The starting design is a nanobody modelled against the archaeal addiction module toxin RelE, with all three CDR loops touching the target.

Starting nanobody: EVQLVESGGGVVQPGRSLRLSCAASGFDFFLNSMHWVRQAPGKGLEWIGNIGMANKQNYNPSLKSLVTISRDDSTNTLYLQMNSLRAEDTAIYYCARGREGSSGSTDFGLFDYWGKGTLVTVSS

RelE target: MVGWRVEFSSEAVRDLQFLETEAAKRIVKKLESITPYPQRHLSKIVGADDYKLRIGDYRVIIILVHGSKTIFVERVGHRKNVYKSLR

Predicted starting complex, target first:
């Protein structure tokens, strides 16, 4: 019935601020669009509880909080860089 | 310079609907939590609700069935739809930009920029 909600970490907001504006807008819009069925659009990161969402050359690192139906965005970045920040 | 300009107020009959707009400029609108707040004559500020990034909405529970907040990130515009208006909805309606942590909060100290407001008068 009620779809999922998107929440952003402080780090993810800062990540979006450093991107080109149109890329950041596209990422935010995509996150909104997946809220009815987020898992259909996500790939699990091997060896972690995290998921990723691919948007062109960008990746969004996500935790799904099932109890509150929350898509929690941890980090956003270019595919070359985003996994370095998960150490 | 951050600017927030409300519009759409006026005199409206009870039972009617009204949509208010808030034009935003001078900041990255789509990354910010935006709030509606109202002040009835002789009363304090009353938080209506907010809309955050990716259309995350929160509402004052007492108003939740009467209002809908939306945003258009392509035109940097915040909206407030009000339905079944009553005389008690007569107020000045403000849009405000919230700081980090303001989503769902009634702590007005977290709202760093405010519009001048638009007056809605509900009268037969």
């Amino acid at each position: 019935m009620v779809g999922w909600r998107v929440e952003f970490s402080s780090e993810a907001v800062r990540d979006l601020q450093f991107l080109e504006t149109e890329a950041a807008k596209r990422i935010v819009k995509k996150l909104e669009s997946i809220t009815p069925y987020p898992q259909r659009h996500l790939s699990k990161i091997v060896g972690a509880d995290d998921y990723k969402l691919r948007i062109g050359d960008y990746r969004v690192i996500i935790i799904l909080v099932h109890g509150s139906k929350t898509i929690f965005v941890e980090r956003v970045g270019h595919r070359k860089n985003v996994y370095k920040s998960l150490r | 310079e951050v600017q927030l300009v409300e519009s759409g107020g006026g005199v409206v009959q009870p039972g009617r609907s009204l949509r208010l707009s808030c034009a935003a400029s001078g900041f990255d609108f789509f990354l910010n939590s935006m709030h509606w707040v109202r002040q009835a004559p002789g009363k304090g500020l009353e938080w209506i609700g907010n809309i955050g990034m990716a259309n995350k909405q929160n509402y004052n529970p007492s108003l939740k069935s009467l209002v809908t907040i939306s945003r258009d990130d392509s035109t940097n515009t915040l909206y407030l739809q009000m339905n079944s208006l009553r005389a008690e909805d007569t107020a000045i309606y403000y849009c405000a930009r919230g700081r980090e942590g303001s989503s769902g909060s009634t702590d007005f100290g977290l709202f760093d920029y405010w519009g001048k407001g638009t007056l809605v008068t509900v009268s037969s």

Numbering is sequential along each chain, not by an antibody scheme. Every structure and outcome here is a computational prediction, and none has been measured.

In CDR1, F30 rests on target helix residues A24, K25 and V28, and L31 on target L16 and Q17. In CDR2, M53 meets target F8, A54 fits against target V6, F8 and E32, and N55 hydrogen-bonds to that same E32. Along a target strand, K56 forms a salt bridge with E7 but lies near the positive R5, which hydrogen-bonds to binder N58 and, through a backbone contact, binder Q57. In CDR3, E100 hydrogen-bonds to target S10.

Changes always refer to the binder. Each variant is compared with the parent sequence, the best design up to that point.

## Variant 1

M53F+A54H is predicted to impair binding. Rings replace a flexible methionine and a small alanine, both beside target F8. Crowding is plausible, but there is no reliable pose to show it, and neither change is isolated.

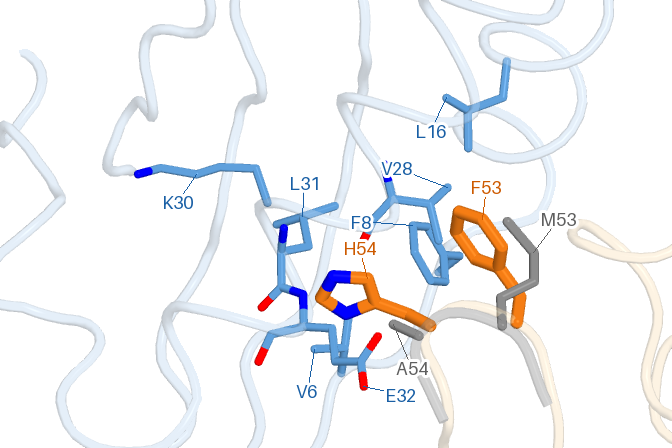
M53F+A54H laid onto the parent's pose, with old side chains gray, new ones orange, and target residues including V6, F8 and E32 blue. Only one of the repeated predictions is pictured each time, with dashes for its possible hydrogen bonds; some don't hold up in repeat predictions, and the text doesn't count them.

## Variant 2

With M53L+Q57T, computed binding goes down. The parent uses M53 against target F8 and Q57 for a backbone hydrogen bond with target R5. Branched replacements might disturb either contact, though the variant cannot be placed with confidence.

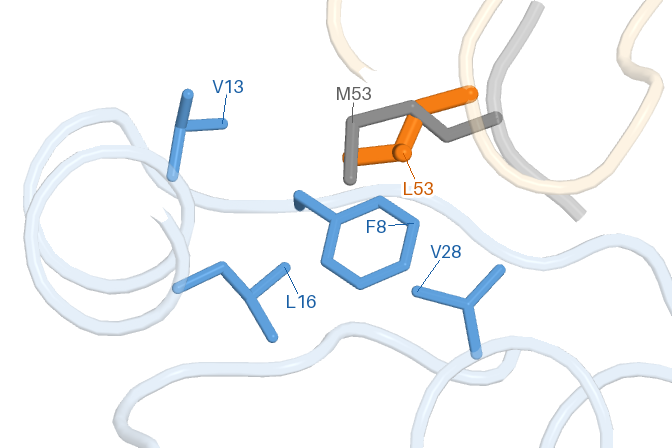
M53L beside target F8, V13, L16 and V28.

## Variant 3

K56E is predicted to improve binding greatly. The charge reversal removes a lysine from beside target R5, at the price of the salt bridge to target E7, which now faces a like charge. E100 settles against target S10, while N55 loses its hydrogen bond to target E32. Relief of repulsion near R5 seems to outweigh the costs, and this variant becomes the parent sequence.

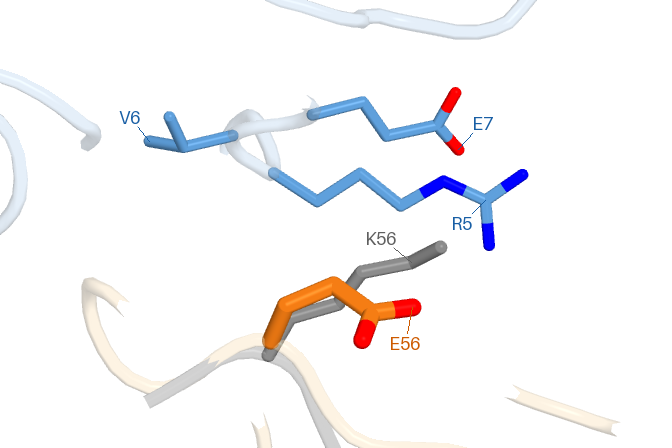
K56E beside target R5, V6 and E7.

## Variant 4

D28Y+E56I is predicted to destabilize the complex. Y28 only grazes target Q17, I56 leans on target R5, and N55 regains its bond to target E32. These gains do not explain the decline, although losing a negative charge near the arginine may contribute.

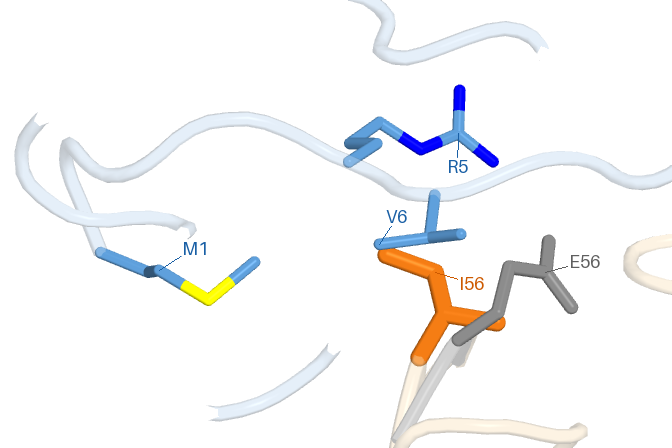
E56I with target M1, R5 and V6.

## Variant 5

N58W+E100L lowers computed binding. W58 lies against target R5, which N58 hardly reaches in this parent, and both L100 and M53 pick up target V13. However, leucine cannot keep the glutamate's hydrogen bond to target S10, and the added packing apparently does not compensate.

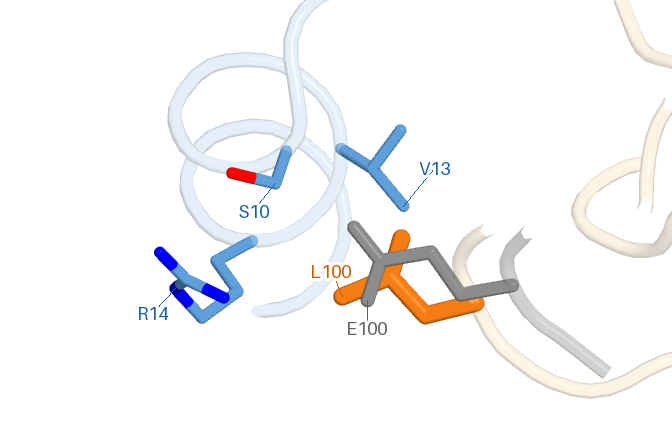
E100L with target S10, V13 and R14.

## Variant 6

For L31I+N58E, computed binding falls sharply, and no dependable pose emerges. Isoleucine branches closer to the backbone than leucine and may fit target L16 and Q17 less well. An acid near target R5 looks attractive on paper, but its own effect cannot be separated here.

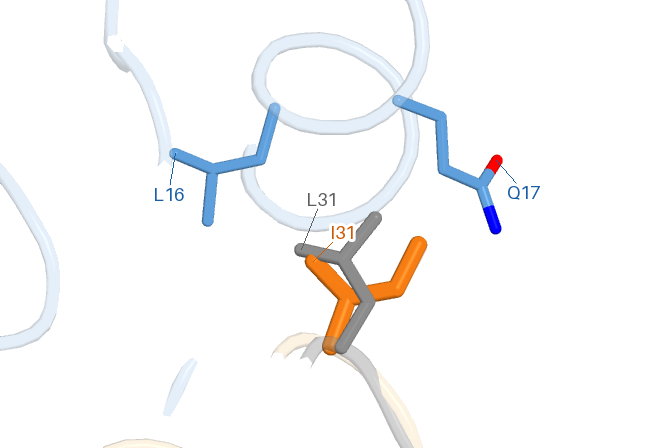
L31I laid onto the parent's pose, near target L16 and Q17.

## Variant 7

M53L+N55G is predicted to impair binding severely. In this parent, M53 spans target F8, L16 and V28, whereas leucine keeps only F8. Glycine leaves little contact with target E32, and F30 slips off target V28. The interface thins on both its hydrophobic and its polar side.

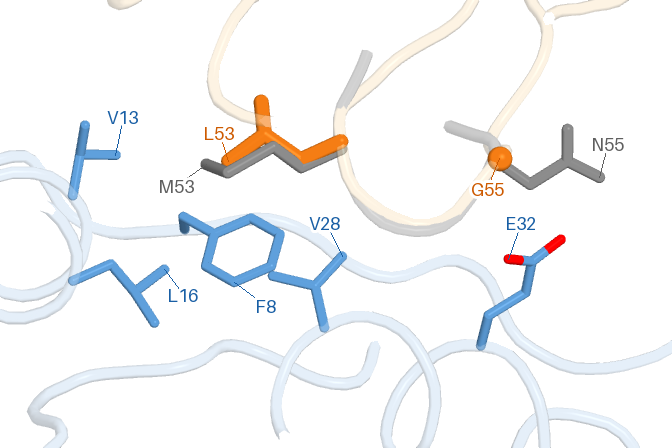
M53L+N55G with target F8, L16, V28 and E32.

## Variant 8

D28K+F30E sends computed binding far down, leaving the pose uncertain. D28 has no steady partner in the parent, while F30 covers target T21, A24, K25 and V28. Suspicion therefore falls mainly on replacing that ring with a charge.

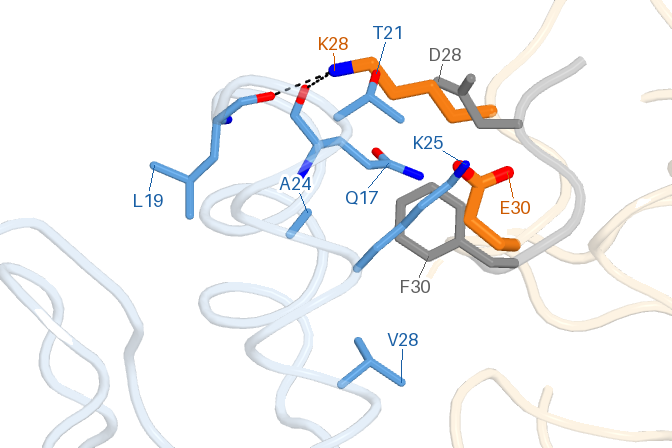
D28K+F30E near target Q17, T21, A24, K25 and V28.

## Variant 9

F30T+A54I is predicted to destabilize the complex strongly. Threonine offers the target helix much less surface than phenylalanine, and isoleucine adds bulk where alanine meets target V6, F8 and E32. Without a trustworthy pose, either remains a possible cause.

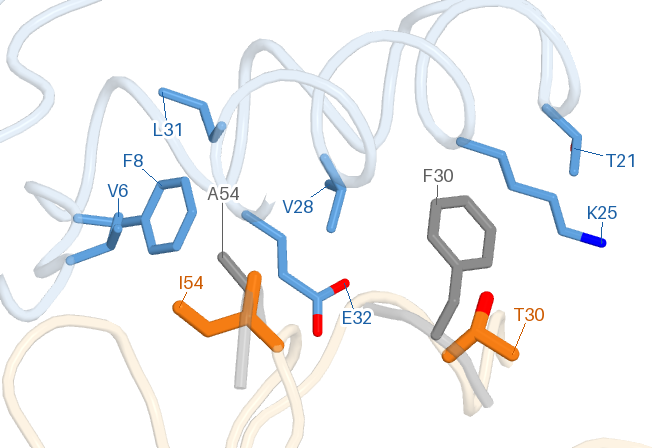
F30T+A54I with target V6, F8, K25, V28 and E32.

## Variant 10

M53L+E100R brings a large drop in computed binding. L53 keeps target F8 and V28 but loses L16. R100 gives up the hydrogen bond to target S10 and brings a positive charge near target R14, while A54 loses contact with target E32. Repulsion and looser packing probably both contribute.

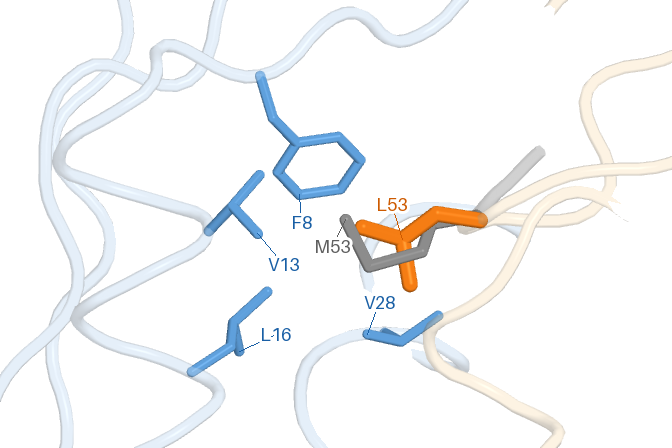
M53L among target F8, V13, L16 and V28.

## Variant 11

With D28Y+E100Y, computed binding goes up. Y28 reaches target Q17, giving a previously idle position a contact. Y100 lies along target S9 and S10 and hydrogen-bonds to the backbone of target F8 and S10, combining a broad ring with a polar tip. N55 also recovers its bond to target E32. The credit cannot be divided, and both changes enter the parent sequence.

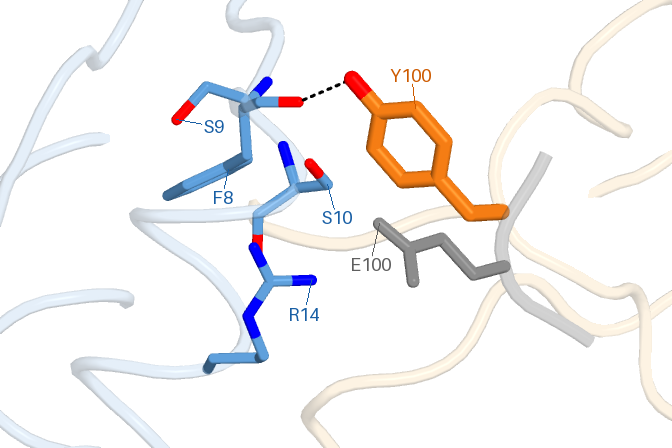
E100Y with target F8, S9, S10 and R14.

## Variant 12

N58W is predicted to impair binding greatly. In the current parent, target R5 hydrogen-bonds to N58 and forms a salt bridge with E56. Tryptophan packs against the arginine, but both polar links disappear, as does the bond from Y100 to the target S10 backbone. New contacts from E56 to target V6 and from Q57 to target R5 seem insufficient to repay this.

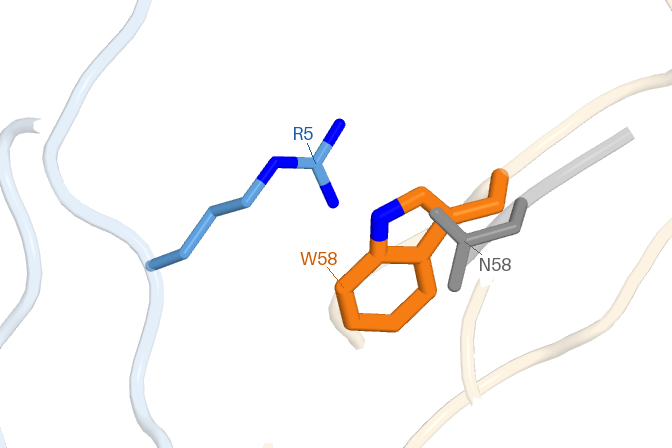
N58W beside target R5.

## Variant 13

Y100L reduces computed binding. Leucine still touches target S10, but loses target S9 and the backbone hydrogen bonds. This single change shows that the tyrosine matters in the model, and suggests that hydrophobic bulk alone is not enough here.

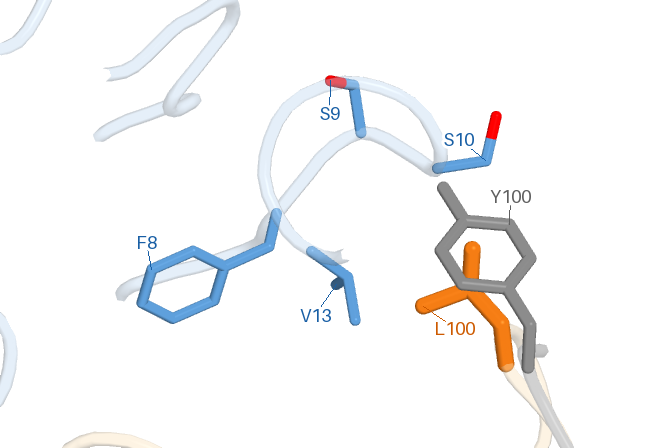
Y100L with target F8, S9, S10 and V13.

## Variant 14

N55S+Y100Q is predicted to destabilize the complex markedly. Serine preserves both the hydrogen bond and the packing with target E32, whereas Q100 retains only packing against target S10. The visible losses lie at position 100, although a cost from serine cannot be excluded.

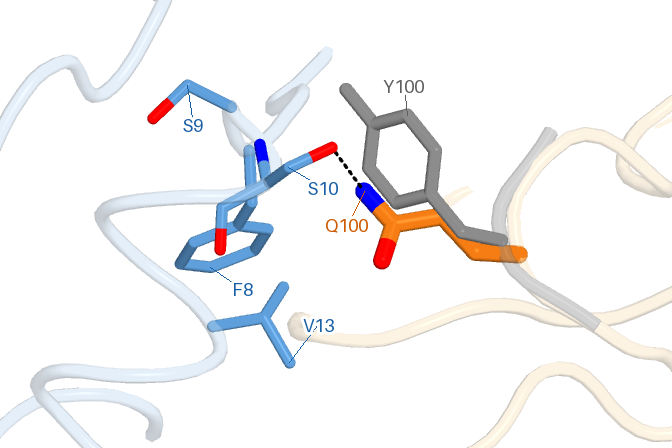
Y100Q beside target F8, S9, S10 and V13.

## Variant 15

N58Q makes computed binding drop steeply. Glutamine carries the same amide that N58 uses to bond with target R5, one carbon farther out. That link may depend on exact reach, but the variant has no settled pose to confirm it.

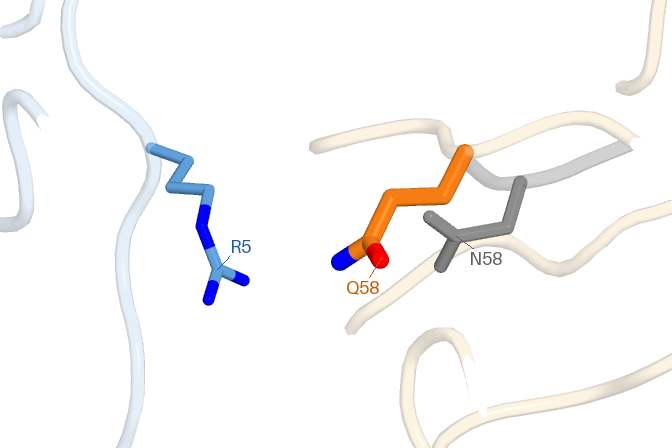
N58Q next to target R5.

## Variant 16

F30E alone is predicted to impair binding severely, and the nanobody can no longer be placed reliably. Target K25 might seem to invite an acid, but the site more likely needs a nonpolar face against target A24, V28 and the lysine's hydrocarbon stem.

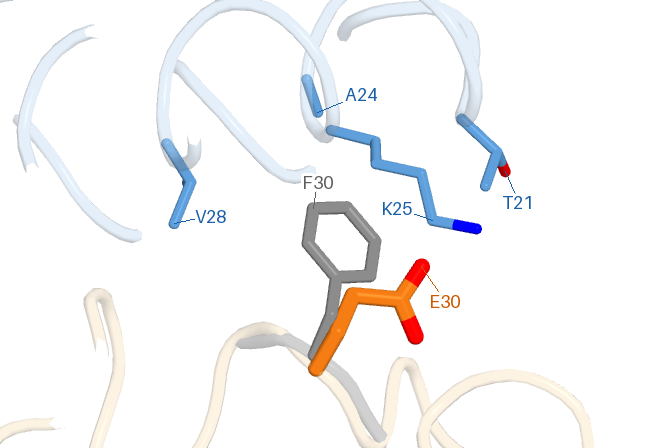
F30E with target T21, A24, K25 and V28.

## Variant 17

Under F30G+A54Y, computed binding goes far down. Glycine strips the ring from the target helix, while tyrosine introduces one into the small space by target V6, F8 and E32. A gap and a clash are both plausible, though the pose is too uncertain to tell.

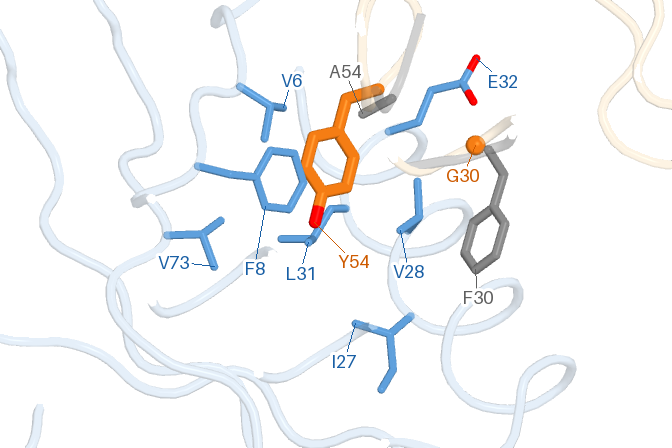
F30G+A54Y laid onto the parent's pose, near target V6, F8, V28 and E32.

## Variant 18

L31W is predicted to destabilize the complex greatly, and yields no credible pose. The parent's leucine sits against target L16 and Q17. Tryptophan is also hydrophobic but much larger, so this site probably selects for size and shape.

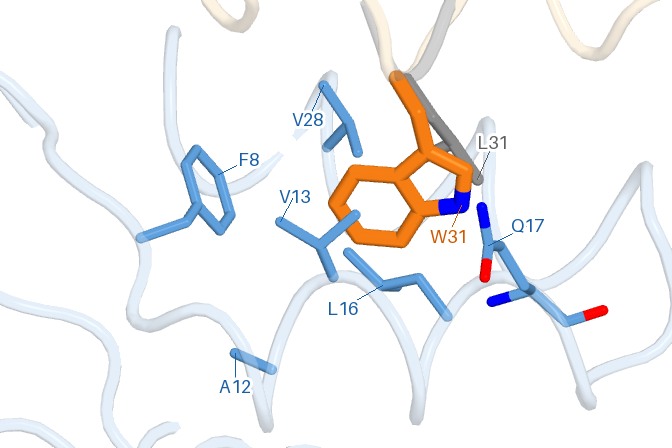
L31W laid onto the parent's pose, near target V13, L16 and Q17.

## Variant 19

E56Q+N58W is predicted to improve binding. Q56 trades the salt bridge with target R5 for a hydrogen bond to the target V6 backbone, and packs against both residues. W58 lies against R5 in place of the asparagine's hydrogen bond, and Q57 gains a backbone bond to that arginine. Y100 reaches target V13, while A54 loses target V6.

Because N58W alone fares much worse on the same parent, E56Q makes the difference when tryptophan is present. Perhaps glutamate is a liability once W58 disrupts its salt bridge, whereas glutamine can turn to the backbone. Both changes are kept.

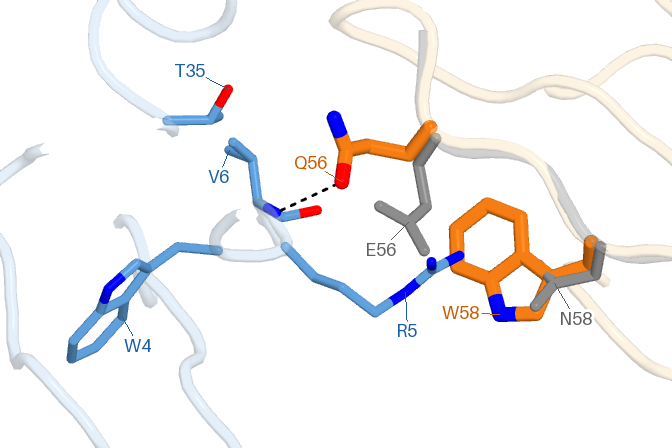
E56Q+N58W with target W4, R5, V6 and T35.

## The resulting design

The best design overall is variant 19, which differs from the start by D28Y+K56Q+N58W+E100Y. Its computed binding is far better than the start's, and its interface is predicted with confidence.

Final sequence: EVQLVESGGGVVQPGRSLRLSCAASGFYFFLNSMHWVRQAPGKGLEWIGNIGMANQQWYNPSLKSLVTISRDDSTNTLYLQMNSLRAEDTAIYYCARGRYGSSGSTDFGLFDYWGKGTLVTVSS

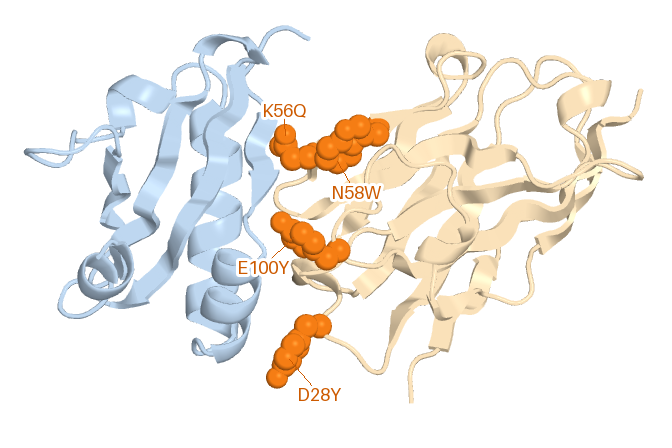
The whole final complex, with the target pale blue, the binder pale orange, and side chains that differ from the start as orange spheres.

## What RelE asks of a binder

The predictions favor a closely fitted hydrophobic core: F30 on the target helix around A24 and V28, L31 against target L16 and Q17, and a flexible M53 and small A54 beside target F8. N55 adds a hydrogen bond to target E32. Evidence for positions 53 to 55 comes only from paired changes, as does that for Y28, which is not among the final design's steady contacts.

Around target R5, the predictions favor choosing positions 56 and 58 together, either glutamate with asparagine or, better, glutamine with tryptophan. At position 100 they favor tyrosine, which both packs and bonds to the target backbone. They disfavor positive charges near target R5 or R14, loss of the ring at 30, extra bulk at 31 or 54, and giving up a polar contact for packing alone.